Minibinder variants against a Blattabacterium NlpC/P60 domain-containing protein

The target is an NlpC/P60 domain-containing protein from Blattabacterium.

Target sequence: MIINSKILLFIIFYSHFFSIPFLYGDMRYKKKYERIFFRKKRNHSYNKKNSFQMINNSIIEKAKDYMYTPYKYGGNTKNGIDCSAFIKKVFASHKISLPRITSNQAKKGYFVSKKSLEKGDLLFFATGASKRKINHVGMVIHVDTHNIFFIHASTSNGVTISPFYQKYWNNRFITARRILYSS

Starting binder sequence: MPTSPLPRGFRRDFRRYFRRLRRRPRGSRAELYARLSPRLRRMMLEAAGGDERTARKLFAILLDL

In silico complex, binder last:
Amino acid sequence: MIINSKILLFIIFYSHFFSIPFLYGDMRYKKKYERIFFRKKRNHSYNKKNSFQMINNSIIEKAKDYMYTPYKYGGNTKNGIDCSAFIKKVFASHKISLPRITSNQAKKGYFVSKKSLEKGDLLFFATGASKRKINHVGMVIHVDTHNIFFIHASTSNGVTISPFYQKYWNNRFITARRILYSS
Amino acid sequence: MPTSPLPRGFRRDFRRYFRRLRRRPRGSRAELYARLSPRLRRMMLEAAGGDERTARKLFAILLDL
């Protein structure tokens, strides 16, 4: 039996890069692969918003792993960390690069109003002598009708969770940013 | 340096408290909050800016860590 050179080339190419069942045209194989392929394709657009929510939740869980880490100016480890290093390290665990300096972090992503705050949003504060100089950052981890809580590396208590509407924090709030956004 | 409005010893005392609870938690979040010592409850209220509703919610969040 004579094998056409184009058929032989196709068999060799397929065996090198693809599974043999893909080429057979068996209705069971074809129907199975079409279900898997089309399910993936349809699910991609439906789940895009959920994928960003899952990434946000994973970033928040990573942030919670740092709970009670002591504060250290210029620090970037579990032995001592500062506010912007904490945020940078948590986002880096999901391959999202943020600047080291707090005021430069405040320029990333999109502006978010107080009324639109969601989990994962970054909150920027002026806690020093200047009421305009951004020097502190935290991340929203909870929002409900009455409460917004954020996680941050505080100078006095290390990584902790604080209420946003508490007078001290609310009076020092400057701006909020959303790094991960799904339309 | 500006300090958070968290009381002295908050990190140490609540880290110790929640570590003990994780082994044998008994009761709802409301029941566990009610069992806080007067000192730990005052510390939780201070961390929450003096608001009891906020303090109870903060406590529930810390329990879930």
């Amino acid at each position: 039996m004579i094998i056409n050179s184009k058929i032989l080339l196709f068999i060799i190419f397929y065996s090198h890069f693809f599974s043999i069942p893909f080429l057979y045209g068996d209705m069971r194989y074809k129907k199975k692969y079409e279900r898997i392929f089309f399910r993936k394709k349809r699910n991609h657009s439906y789940n895009k918003k959920n994928s960003f929510q899952m990434i946000n939740n994973s970033i928040i869980e990573k942030a919670k792993d740092y709970m009670y880490t002591p504060y250290k100016y210029g620090g970037n480890t579990k032995n001592g960390i500062d506010c912007s290093a904490f945020i940078k390290k948590v986002f880096a665990s999901h391959k999202i690069s943020l600047p080291r300096i707090t005021s430069n972090q405040a320029k990333k992503g999109y502006f978010v109003s107080k009324k639109s705050l969601e989990k994962g949003d970054l909150l920027f504060f002026a806690t020093g002598a200047s009421k305009r100089k951004i020097n502190h950052v935290g991340m929203v981890i909870h929002v409900d009708t009455h409460n917004i809580f954020f996680i941050h590396a505080s100078t006095s208590n290390g990584v902790t969770i604080s209420p946003f509407y508490q007078k001290y924090w609310n009076n020092r709030f400057i701006t909020a940013r959303r790094i991960l956004y799904s339309s | 340096m500006p300090t958070s409005p968290l009381p002295r010893g908050f990190r140490r005392d609540f880290r110790r408290y929640f570590r003990r609870l994780r082994r044998r938690p008994r009761g709802s979040r409301a029941e566990l909050y009610a069992r806080l010592s007067p000192r730990l409850r005052r510390m939780m209220l201070e961390a929450a800016g003096g608001d009891e509703r906020t303090a109870r919610k903060l406590f529930a969040i810390l329990l879930d860590l």

All structures here are computed, so every effect on binding is a prediction rather than a measurement.

Step 1. The starting binder is the first template, the best design so far on which each swap is made. I61R replaces an isoleucine in its fourth helix that rests against target His142, Phe149 and Ile161. Predicted binding is much weaker, and Ile61 stays. The variant cannot be placed reliably on the target, probably because this largely nonpolar patch accommodates a long, charged side chain poorly.

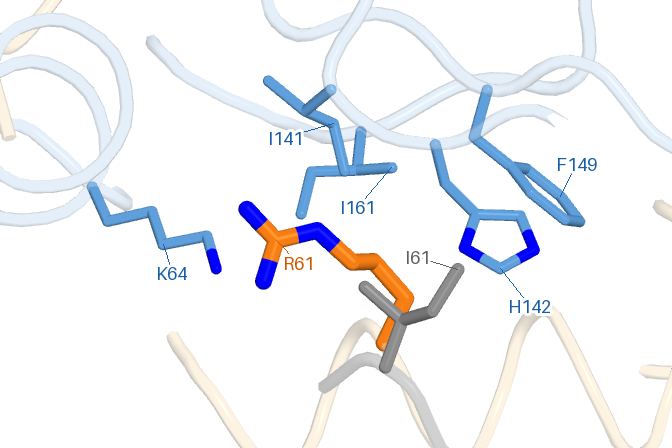
I61R is overlaid on the template's pose near target His142, Phe149 and Ile161, with the old side chain gray, the new one orange and target residues blue. In every panel, a dashed line is a polar contact in that particular model; the text counts only contacts that most of the models share.

Step 2. P7Q changes a binder loop proline that only grazes target Asn157. The swap is computed to be unfavorable and is dropped. Gln7 makes equally little contact, but the binder shifts: its Pro2 leaves target Thr127, and its backbone hydrogen bonds to target Thr155 and Tyr168 disappear. Proline's rigidity may hold the neighboring residues in position.

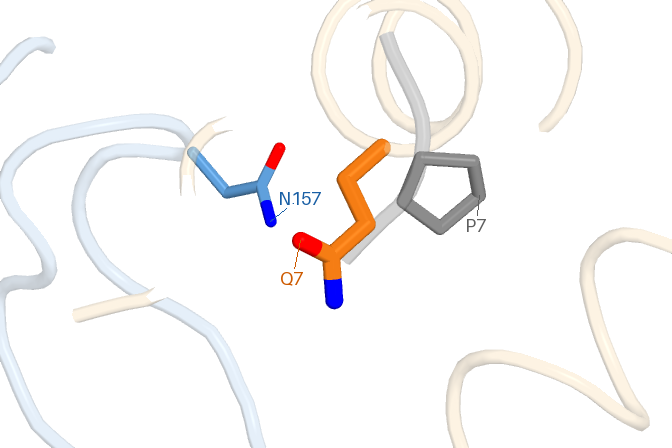
P7Q is shown beside target Asn157.

Step 3. S4D alters a loop serine whose backbone hydrogen-bonds to target Ser156. This is predicted to be helpful, and the variant becomes the template. Asp4 hydrogen-bonds to target Ser154 and Asn157 and lies against Ser154 and Trp169. Its carboxylate likely suits the hydrogen-bond donors clustered here.

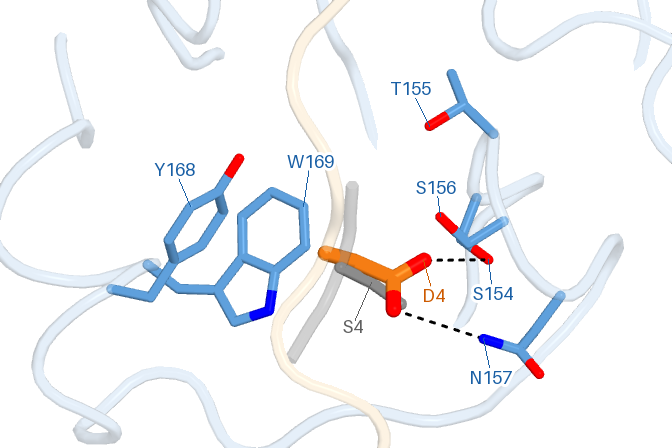
S4D is shown with target Ser154, Ser156, Asn157 and Trp169.

Step 4. T3D replaces the adjacent threonine, which bonds through its backbone to target Tyr168. Predicted binding is about the same, so the template keeps Thr3. Asp3 retains that bond and adds hydrogen bonds to target Thr155 and Ser156. The cost of stripping water from the charge may offset them.

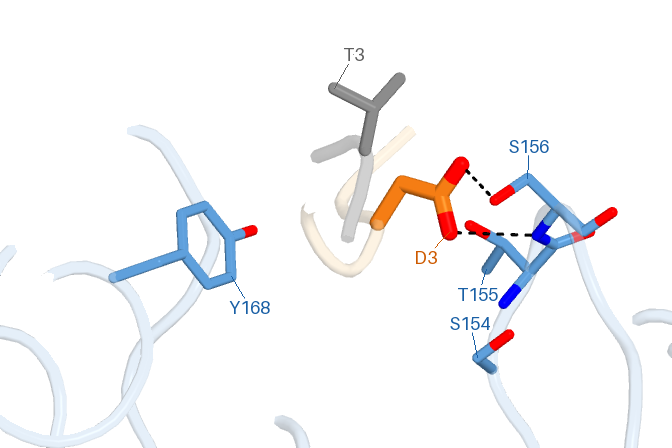
T3D appears with target Thr155, Ser156 and Tyr168.

Step 5. K57R exchanges a fourth-helix lysine lying against target His142 and Phe149. The swap is computed to be neutral and is not retained. Arg57 keeps both contacts and forms a salt bridge with target Asp144, while binder Leu62 loses touch with target Ile161. Gain and loss may cancel.

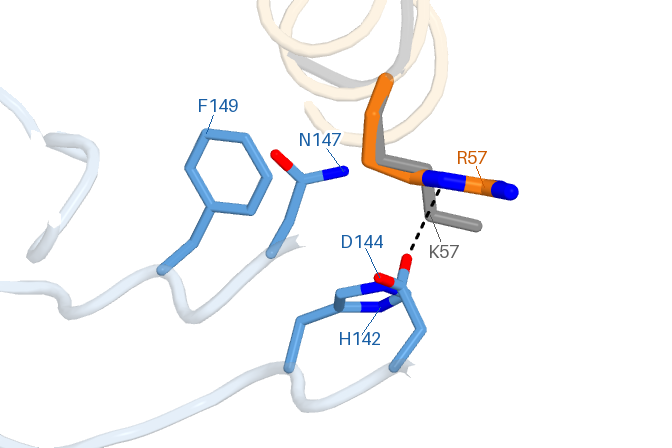
K57R is shown near target His142, Asp144 and Phe149, with the old binder overlaid on the new pose.

Step 6. R53S shortens a fourth-helix arginine that touches and hydrogen-bonds to target His146. The change is predicted to be harmless but brings no gain, and the template stands. Ser53 has no lasting target contact. Elsewhere, binder Asp4 trades target Asn157 for the Ser156 backbone, while binder Arg11 and Lys57 gain bonds to target Asn157 and Asp144, respectively. The His146 contact appears dispensable.

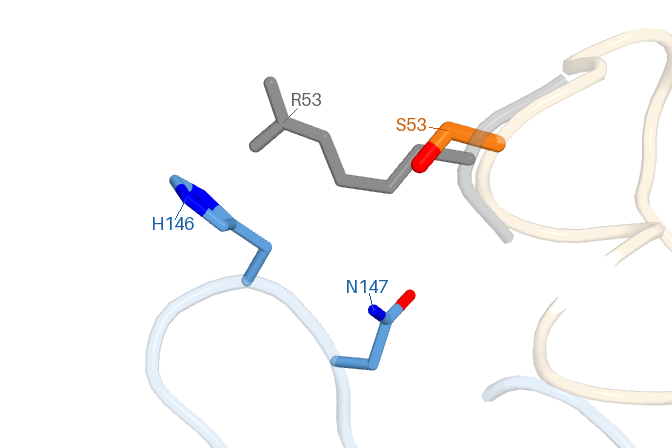
R53S is shown beside target His146 and Asn147.

Step 7. R53W puts tryptophan in place of the same arginine, the partner of target His146. It is computed to be strongly unfavorable and is discarded. Trp53 still touches His146 without the hydrogen bond, and binder Asp4 loses its bond to target Asn157. Serine loses both bonds harmlessly, so the bulky, rigid ring is the likelier cause.

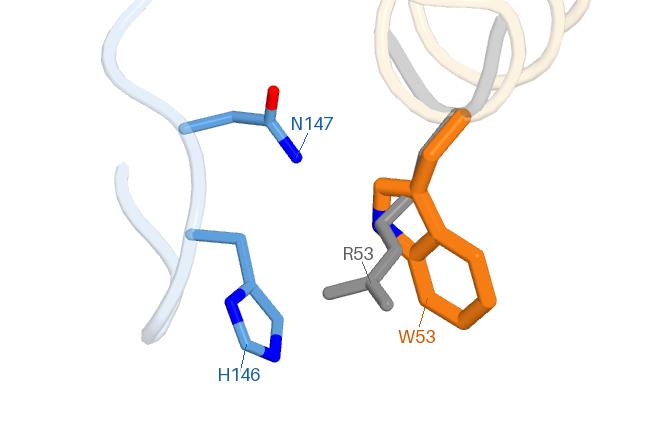
R53W appears near target His146 and Asn147, with the old binder overlaid on the new pose.

Step 8. P5Y replaces a loop proline nestled against target Gln166, Tyr168 and Trp169. Predicted binding becomes far weaker, and Pro5 remains. Tyr5 reaches only Tyr168; binder Asp4 also loses target Trp169, and binder Ile61 and Leu62 lose target Ile161. The compact proline probably fits this aromatic surface and shapes the loop as tyrosine cannot.

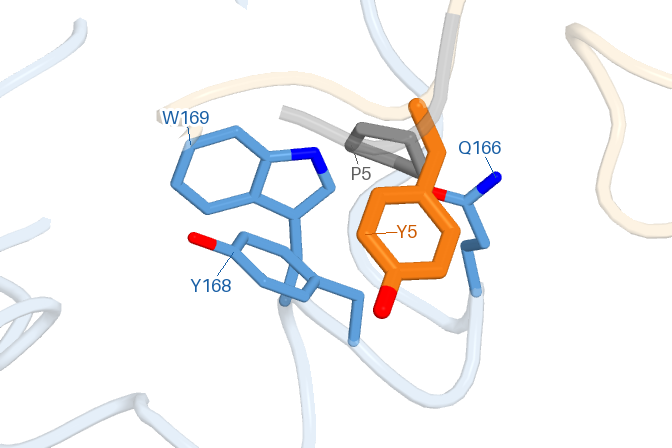
P5Y is shown with target Gln166, Tyr168 and Trp169.

Step 9. K57A trims the lysine that contacts target His142 and Phe149. The swap is predicted to be harmless, without improving on the template, which keeps Lys57. Ala57 touches only Phe149. Together with K57R, this suggests that neither length nor charge matters much here.

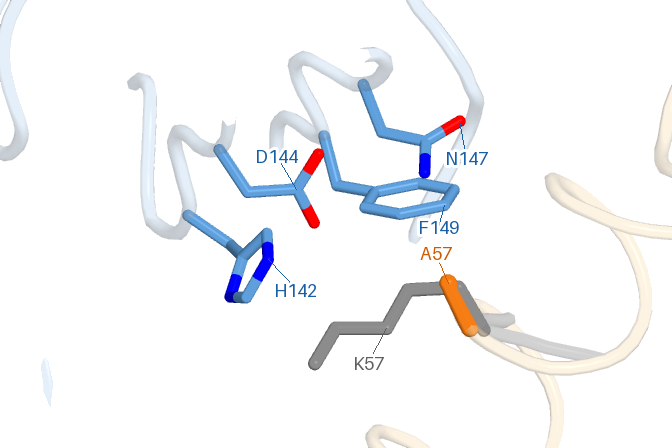
K57A is shown near target His142 and Phe149.

Step 10. R53Q substitutes glutamine for the arginine bonded to target His146. Computed binding hardly changes, and Arg53 stays. Gln53 makes no persistent target contact, and binder Asp4 again loses its bond to target Asn157. This supports tryptophan's shape, rather than lost bonds, as the problem in step 7.

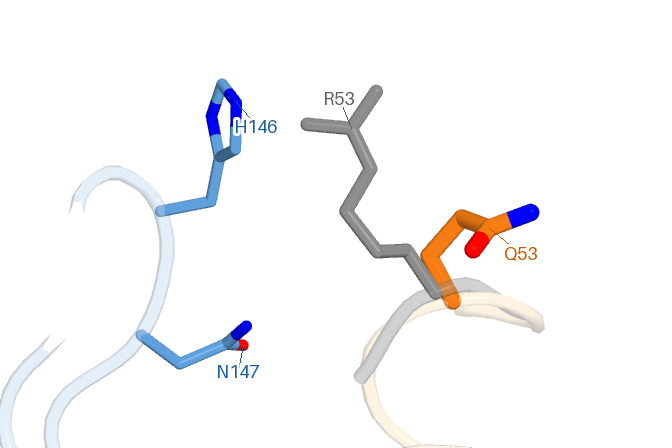
R53Q appears beside target His146 and Asn147.

Step 11. R15E reverses the charge of a first-helix residue leaning on target Tyr68. The effect is computed to be neutral, leaving the template unchanged. Glu15 leans on the same ring, so this contact seems indifferent to the sign of the charge.

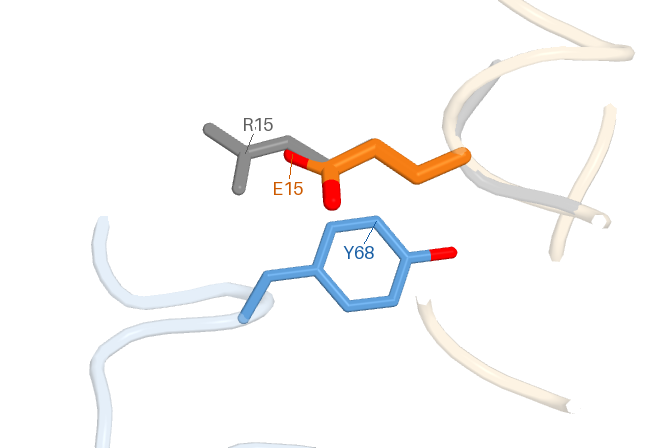
R15E is shown with target Tyr68.

Step 12. L6V shortens a loop leucine that touches target Asn157 and Thr160. Predicted binding is stronger, and Val6 joins Asp4 in the template. Valine loses Thr160 but stays against Asn157 and adds a backbone hydrogen bond to it. Binder Asp4 gains contacts with target Thr155 and Tyr168 while losing others with Ser154 and Asn157, and binder Ala47 loses its backbone bond to target Gln166. Valine branches close to the backbone and may favor a better-fitting loop shape.

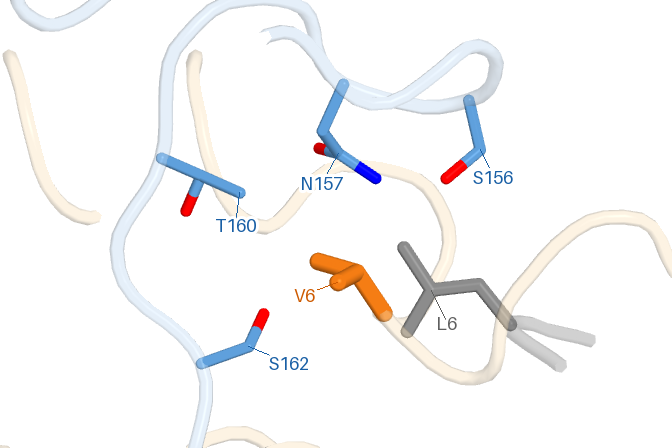
L6V is shown near target Ser156, Asn157 and Thr160.

Step 13. R11N replaces a first-helix arginine that touches target Tyr68 and Asn157, bonding to the backbone of the former and through its own backbone to the latter. The swap is computed to be favorable and enters the template. Asn11 gives up the Tyr68 bond, keeps the other contacts, and adds hydrogen bonds to target Thr160 and the backbones of Asn157 and Val159. Binder Ala47 regains target Gln166, while binder Asp4 loses its backbone bond to target Tyr168. A short amide, both donor and acceptor, plausibly matches this target strand.

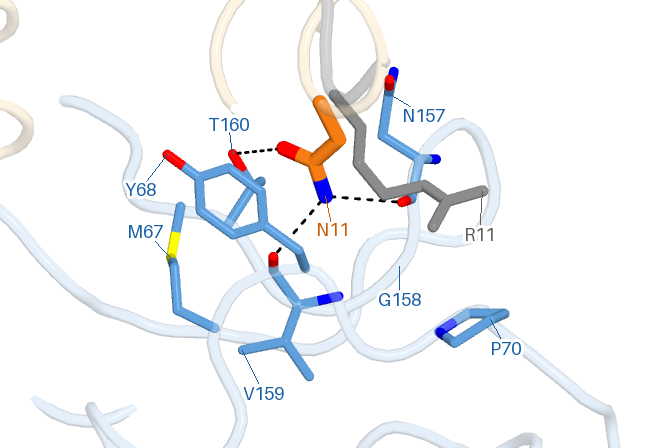
R11N appears with target Tyr68, Asn157, Val159 and Thr160.

Step 14. F10Y adds a hydroxyl to a first-helix residue whose backbone bonds to target Asn157. Predicted binding is essentially unchanged, and Phe10 is kept. Tyr10 makes the same bond, though binder Ala47 loses its bond to target Gln166. A contact made through the backbone probably gains nothing from the hydroxyl.

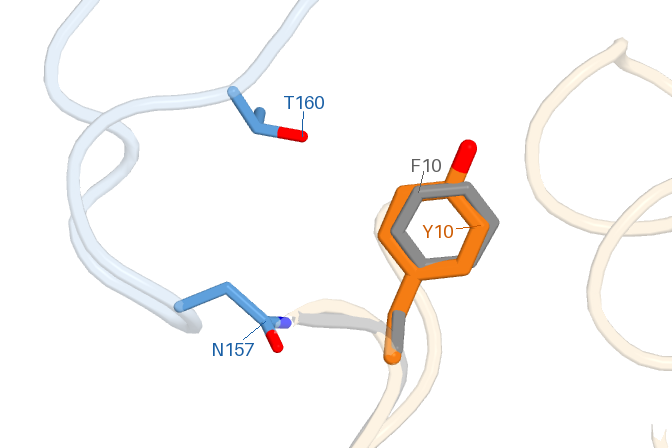
F10Y is shown near target Asn157 and Thr160.

Step 15. M1R changes the binder's first residue, which only brushes target Thr155. The swap is predicted to be harmless, with no benefit, and is left out. Arg1 finds no stable partner; binder Asp4 gains a bond to target Thr155, and binder Ala47 loses target Gln166. This terminal side chain likely contributes little.

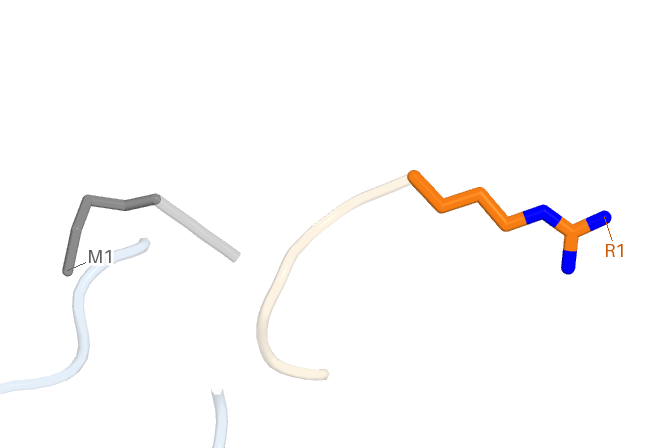
M1R is shown with the old binder overlaid on the new pose and no target residue close enough to draw.

The best design overall is the template from step 13, carrying S4D, L6V and R11N. Its predicted binding is much stronger than that of the starting binder, and its interface is modeled with confidence.

Final binder sequence: MPTDPVPRGFNRDFRRYFRRLRRRPRGSRAELYARLSPRLRRMMLEAAGGDERTARKLFAILLDL

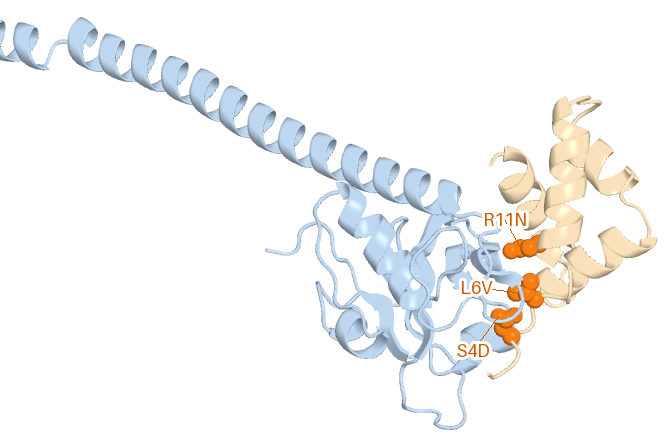
The final complex is shown with the target pale blue, the binder pale orange and the side chains changed by S4D, L6V and R11N as orange spheres.

The predictions favor a binder that meets the target's Ser154 to Thr160 stretch with short side chains: a hydrogen-bond acceptor at Asp4, a small branched residue at Val6 and an amide at Asn11. They also favor binder Pro5 against target Tyr168 and Trp169, and binder Pro7, apparently for loop shape. In the fourth helix, nonpolar Ile61 is favored over arginine against target Phe149 and Ile161, a patch also covered by binder Leu58, Leu62 and Leu65, which are not varied here.

Binder positions 1, 3, 10, 15 and 57 tolerate the swaps tried without predicted gain, and position 53 accepts arginine, serine or glutamine. The predictions argue against burying a charge at 61, placing a bulky aromatic ring at 5 or 53, or loosening the loop at 7.